The target is a bacterial Dabb family protein.

Target sequence: MLKVTQHLFVFSLLFLGFVQCTSNTAQNNTSATTENTLDTRIIHTVIFSLKHEAGSPEERQFLDDARTILTAIPGVEEFEVRKQVSQKNEYQFGFSMKFADQQAYDKYNQHPEHIAFVEKRWKKEVTDFLEIDYEQMNLQ

Starting minibinder sequence: DNYRYYDLRIRQIRYDDDTNDAIYAKYIDIRFKFDANGVLVGITIEYDPREGDLSDDPDQSLFYM

This is the structural model for those sequences.
Amino acid sequence: MLKVTQHLFVFSLLFLGFVQCTSNTAQNNTSATTENTLDTRIIHTVIFSLKHEAGSPEERQFLDDARTILTAIPGVEEFEVRKQVSQKNEYQFGFSMKFADQQAYDKYNQHPEHIAFVEKRWKKEVTDFLEIDYEQMNLQ
Amino acid sequence: DNYRYYDLRIRQIRYDDDTNDAIYAKYIDIRFKFDANGVLVGITIEYDPREGDLSDDPDQSLFYM
Repeated sequence: MLKVTQHLFVFSLLFLGFVQCTSNTAQNNTSATTENTLDTRIIHTVIFSLKHEAGSPEERQFLDDARTILTAIPGVEEFEVRKQVSQKNEYQFGFSMKFADQQAYDKYNQHPEHIAFVEKRWKKEVTDFLEIDYEQMNLQ
Repeated sequence: DNYRYYDLRIRQIRYDDDTNDAIYAKYIDIRFKFDANGVLVGITIEYDPREGDLSDDPDQSLFYM
């Protein structure tokens, strides 16, 4: 009981801020344009840090290779590479991608090219990461 | 029934610099429960921390994206 409470402080603060901001800003504008075309895809996101020096060729090569390899895996949609710019955490970069449903996500996770990328690159070059997977909420 | 559920799944992982094994993992699953009017009526949080030497954990796939 007490151990769970301590660990939830950090996540609760991030969640509360994130949820409140999203609810206040997105509610009025997006609902009016998407009545029959709600996006029901799973949004898979990670923010992470690399062992490479900031600005190094190795850092850039990792990001380029990840984009090339992961985008080519069937079912991966809207793959994005981002720089993490919030001062409230120390992660360096982010990936995001979308999957049509849980089955597409599971096939990605088990795909030989994903497994190879994890074994050959991710495990060796990433120091830490935070993954958040979302489902689109229908708040009507 | 009349309820809708949405899930948020969070993992935070740190690796050992030399071995590349996971040495820290926190898993949090949050389920939001909404009624038919779109009002939030419940939140369920499951927390499953795994710390220490995780190199022998039988499901290593849990520690990598």

All structures and binding outcomes here are computed predictions, and none has been measured.

Hypothetically, would R14L together with E51S make the starting binder worse or better at binding the target? Binder R14, in the first strand, rests against target D128, while binder E51, in the third, has no stable target contact.

Result: Worse, by prediction, and neither change is kept. The candidate cannot be placed reliably on the target, and the effects of the two changes cannot be separated.

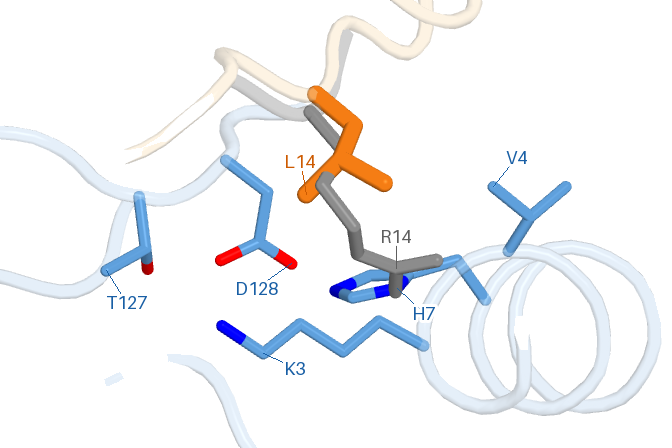
R14L with target K3, V4, H7, T127 and D128, showing the old side chain in gray, the new one in orange and target residues in blue. Dashes in these pictures mark polar contacts in a single prediction; the text goes by what most predictions agree on, which may be fewer bonds.

Is binding better after E51K alone, which reverses the charge of that noncontacting third-strand residue?

Result: No, it is predicted to be worse, so the start remains the parent sequence. Again no reliable binding arrangement emerges. Both candidates lacking binder E51 suffer, hinting that its negative charge helps, though no contact explains why.

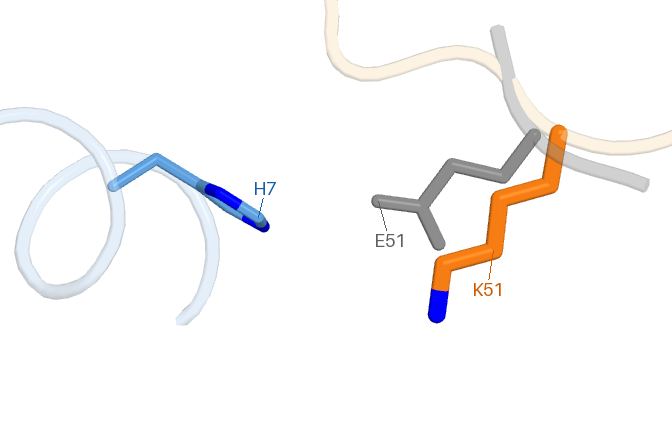
E51K overlaid on the parent sequence's pose, with target H7.

Does I13Y strengthen the binder's hold on the target? Binder I13, in the first strand, lies against target F129, and their backbones share a hydrogen bond.

Result: No, predicted binding gets weaker, and I13 stays. The candidate has no dependable placement, perhaps because tyrosine is bulkier than the branched, strand-favoring isoleucine.

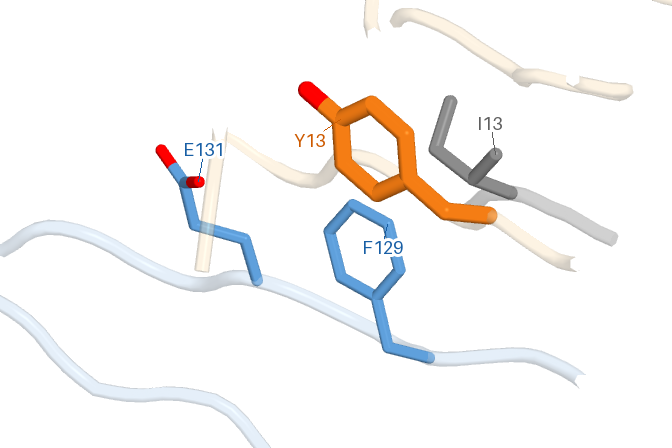
I13Y overlaid on the parent sequence's pose, with target F129 and E131.

Can you tell whether Y15R affects binding? Binder Y15, in the first strand, touches target W122, V126 and F129, hydrogen-bonds to W122 and pairs its backbone with target T127.

Result: It seems to: modelled binding weakens, and Y15 is retained. No convincing complex forms in the model. A flexible, charged arginine is probably a poor substitute for an aromatic ring on this largely nonpolar patch.

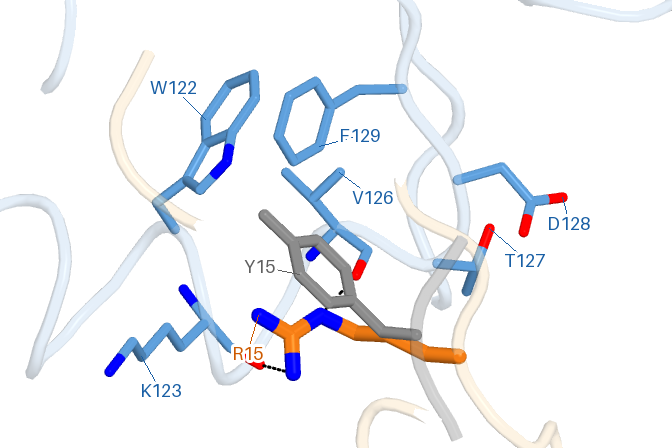
Y15R with target W122, K123, V126, T127, D128 and F129.

What effect does P49E have on how well the binder recognises the target? Binder P49 sits in the third strand and makes no lasting contact with it.

Result: Predicted recognition improves greatly, and this candidate becomes the parent sequence. E49 makes no lasting contact either, but the binder repositions and its M65 gains contact with target F117. Proline lacks a backbone NH and often disrupts strands, so replacing it may help the binder fold.

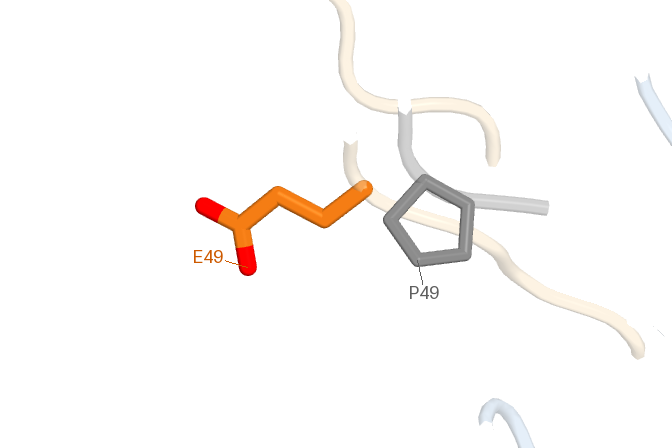
P49E with the old binder overlaid on the new pose and no target residue near enough to draw.

Would F34V make the binder worse or better at binding? In the parent sequence, second-strand F34 leans on target M137 and L139.

Result: Better, in the prediction, and F34V is carried forward. V34 keeps only the L139 contact. The binder shifts, bringing its Y6 against target E135 and its G38 into a backbone hydrogen bond with target Q140. The smaller, strand-favoring valine may let the target's tail settle alongside the binder.

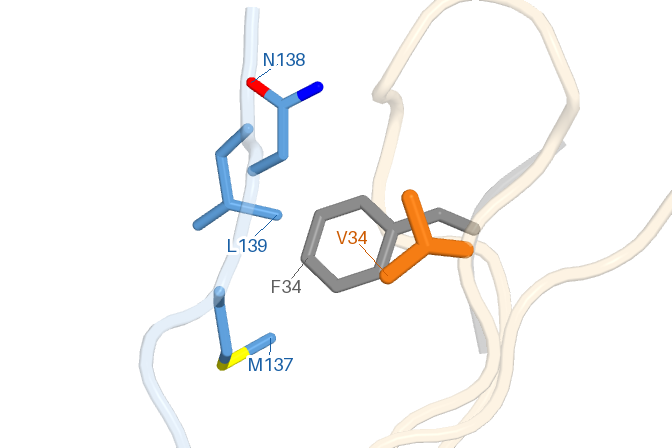
F34V with target M137, N138 and L139.

Is binding better after I13Y combined with E46F, or not? Binder I13 still touches and pairs backbones with target F129, while third-strand E46 has no consistent target partner.

Result: No, it is computed to be far worse, and both changes are dropped. Y13 preserves the F129 interactions, and F46 only grazes target H7 and L8. Among other rearrangements, binder Y15 trades its packing against target T127 for K123. The contacts do not explain so large a loss. I13Y is unfavorable alone in the starting sequence, but either change could contribute here.

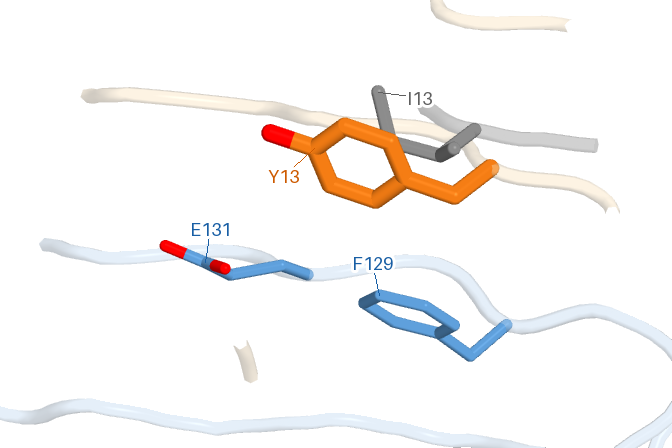
I13Y with target F129 and E131.

Does L8K strengthen the binder's grip? Binder L8, in the first strand, sits against the ring of target Y134.

Result: No, predicted binding gets much weaker, so L8 stays. K8 reaches target I132 and Y134, but the binder moves: its Y6 and D7 lose interactions with target E135, and its V34 leaves target L139. Placing a charge against these hydrophobic side chains is probably costly.

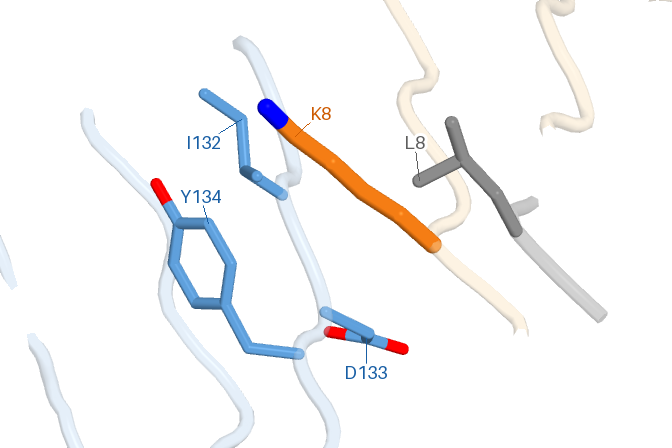
L8K with target I132, D133 and Y134.

Does Y64A affect how the binder binds? Y64, in the binder's terminal loop, touches target V118 and K123.

Result: It doesn't appear to in the model, and the parent sequence is kept. A64 still meets V118. Binder Y15 exchanges packing on target T127 for K123, and binder N20 gains target K124. The ring at position 64 seems dispensable, possibly because nearby contacts compensate.

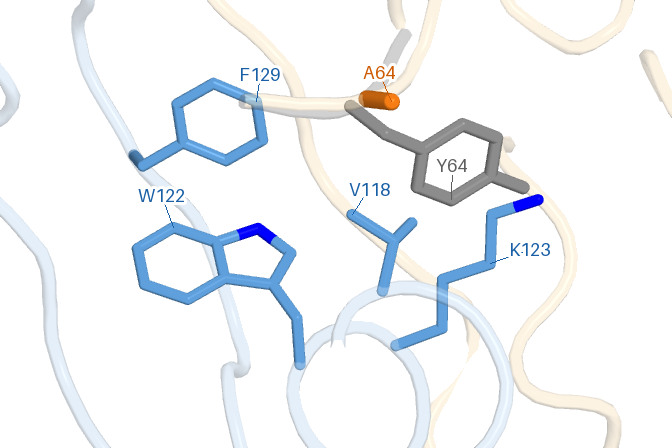
Y64A with target V118, W122, K123 and F129.

How does R31K influence recognition of the target? Binder R31 lies in the second strand without any persistent target contact.

Result: Predicted recognition looks essentially the same, and R31 stays. K31 also finds no regular partner, as might be expected for a change that preserves charge outside the contact surface.

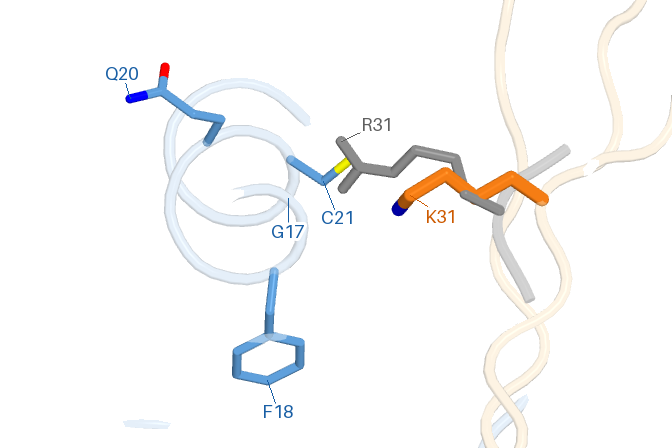
R31K with target G17, F18, Q20 and C21.

Hypothetically, would R9P make binding worse or better? First-strand R9 hydrogen-bonds to target Q102 and lies against target D133, with which it shares a backbone hydrogen bond.

Result: Better, by prediction, and R9P joins the parent sequence. P9 gives up Q102 but keeps both D133 interactions, presumably accepting the hydrogen bond through its carbonyl. Binder L8 gains target I132, and binder D7 no longer sits close to the like charge of target E135. Binder Y6 and Q12 lose contact with target Q136 and L130, respectively. Proline may fix the backbone in a shape that suits this particular spot.

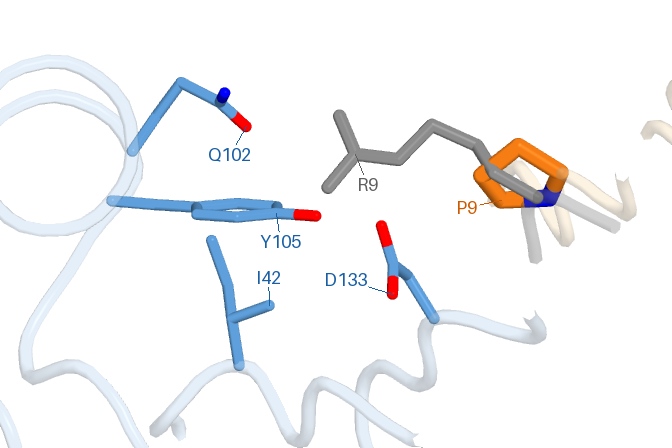
R9P with target I42, Q102, Y105 and D133.

Is binding better after Y6M? Binder Y6, in the first strand, rests on target E135 and M137 and hydrogen-bonds to the backbone of target N138.

Result: No, it is expected to be worse, and Y6 is retained. M6 touches only M137, and the binder shifts. Its R4 loses a salt bridge to target E135, while its V34 and G38 part from target L139 and Q140. New contacts with target E119, K123 and K124 evidently do not make up for this. Tyrosine's ring and hydroxyl likely help hold the target's tail.

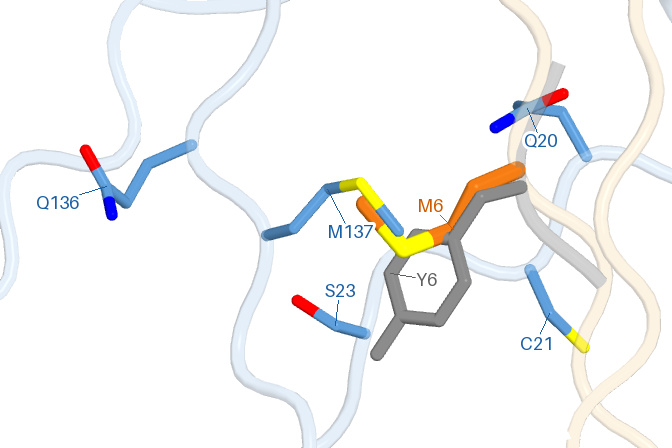
Y6M with the old binder overlaid on the new pose, alongside target Q20, C21, S23, Q136 and M137.

Does D17P strengthen the binder's hold? D17, in a binder loop, has a backbone hydrogen bond with target K51.

Result: No, modelled binding stays roughly where it was, and the change is not adopted. P17 keeps that bond, suggesting that the aspartate side chain contributes little.

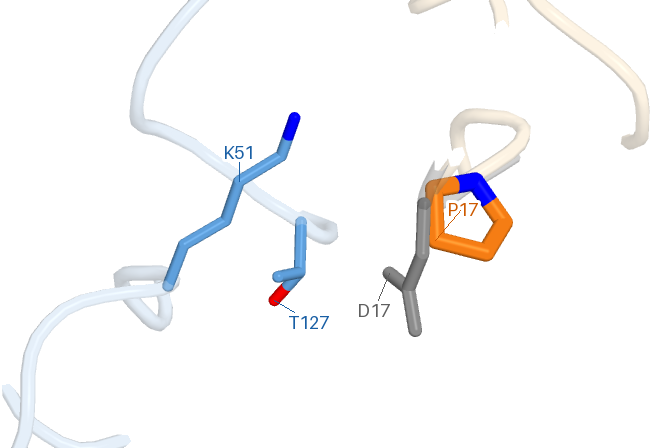
D17P with target K51 and T127.

Can you tell whether Y27R and D48E together affect binding? Binder Y27 is in the second strand and D48 in the third, and neither consistently touches the target.

Result: They seem to: predicted binding improves, and both enter the parent sequence. Neither new residue makes a stable target contact. Binder Q12 regains target L130 and binder N20 gains target K124, while binder Y15 trades target V126 for K123, which binder Y64 releases. The benefit is probably indirect, through fold or overall charge, and cannot be assigned to either change alone.

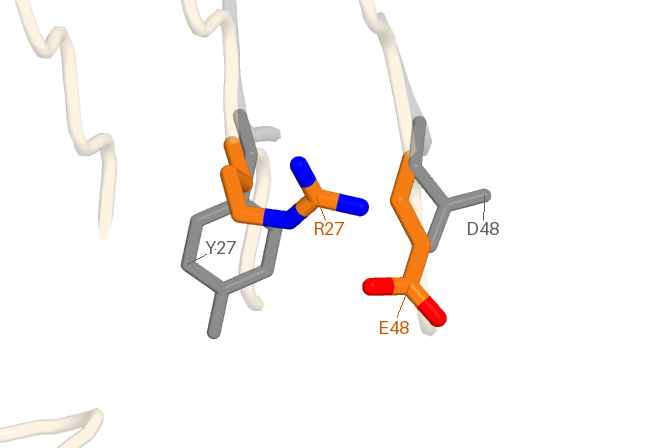
D48E and Y27R, with no target residue near enough to draw.

What does Q12S do to recognition of the target? First-strand Q12 hydrogen-bonds to target Y91 and lies against target L130.

Result: Computed recognition looks about the same, so Q12 stays. The shorter serine only brushes target Y91, F129 and L130, which suggests that glutamine's contacts add little.

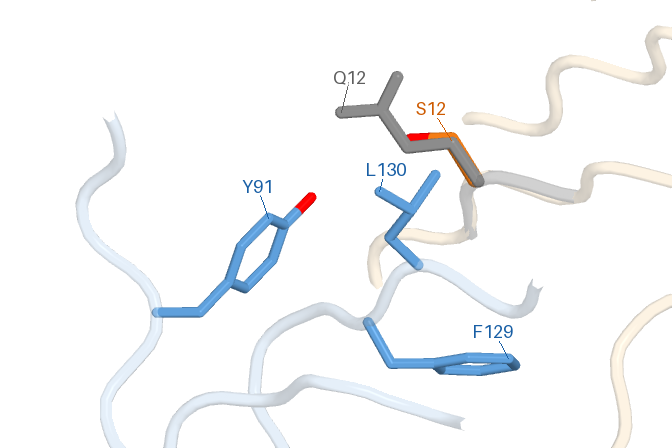
Q12S with target Y91, F129 and L130.

Would D7H make the binder worse or better at binding? Binder D7, in the first strand, has a backbone hydrogen bond with target E135.

Result: Neither, according to the prediction, and the parent sequence stands. Binder H7 keeps the same bond, which probably depends little on the side chain.

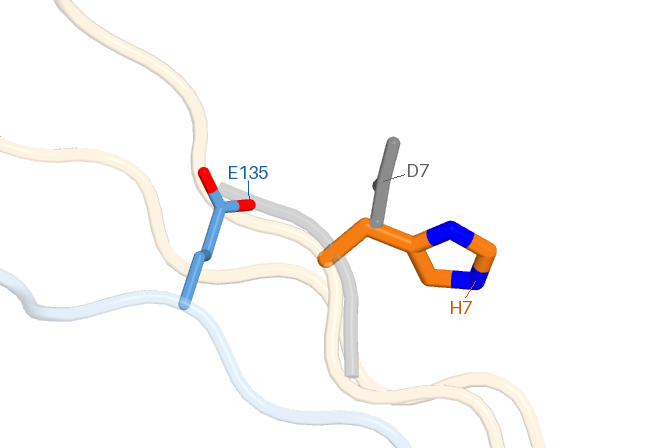
D7H with target E135.

The best design overall carries R9P, Y27R, F34V, D48E and P49E. It has a confidently modelled interface and is predicted to bind far better than the start.

Its sequence: DNYRYYDLPIRQIRYDDDTNDAIYAKRIDIRFKVDANGVLVGITIEYEEREGDLSDDPDQSLFYM

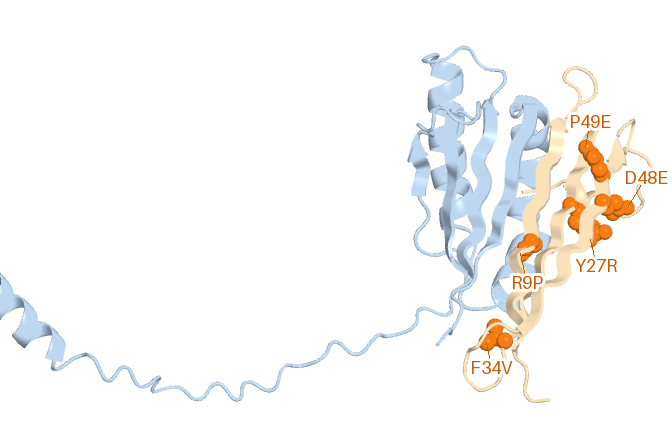
The whole final complex, with the target in pale blue, the binder in pale orange and side chains that differ from the start as orange spheres.

For this target, the predictions favor a binder strand that pairs with the target's own, joining the backbones of binder positions 9, 11, 13 and 15 to target D133, E131, F129 and T127. Along that strand they favor tyrosine at 6 for target E135, M137 and N138, a nonpolar leucine at 8 for target I132 and Y134, and proline at 9. They also prefer a compact isoleucine at 13 for target F129 and an aromatic tyrosine at 15 for the patch around target W122.

Beyond the strand, valine is preferred to phenylalanine at binder position 34, beside target L139, and binder M65 nestles among target V46, V118, W122 and F129, though it is never varied. Positions without direct contacts matter too: the predictions favor glutamate at binder 49 and 51, and R27 paired with E48. Binder positions 7, 12, 17, 31 and 64 tolerate the one replacement tried at each.

The predictions argue against a positive charge at binder 8, 15 or 51, methionine at 6, tyrosine at 13 and proline at 49.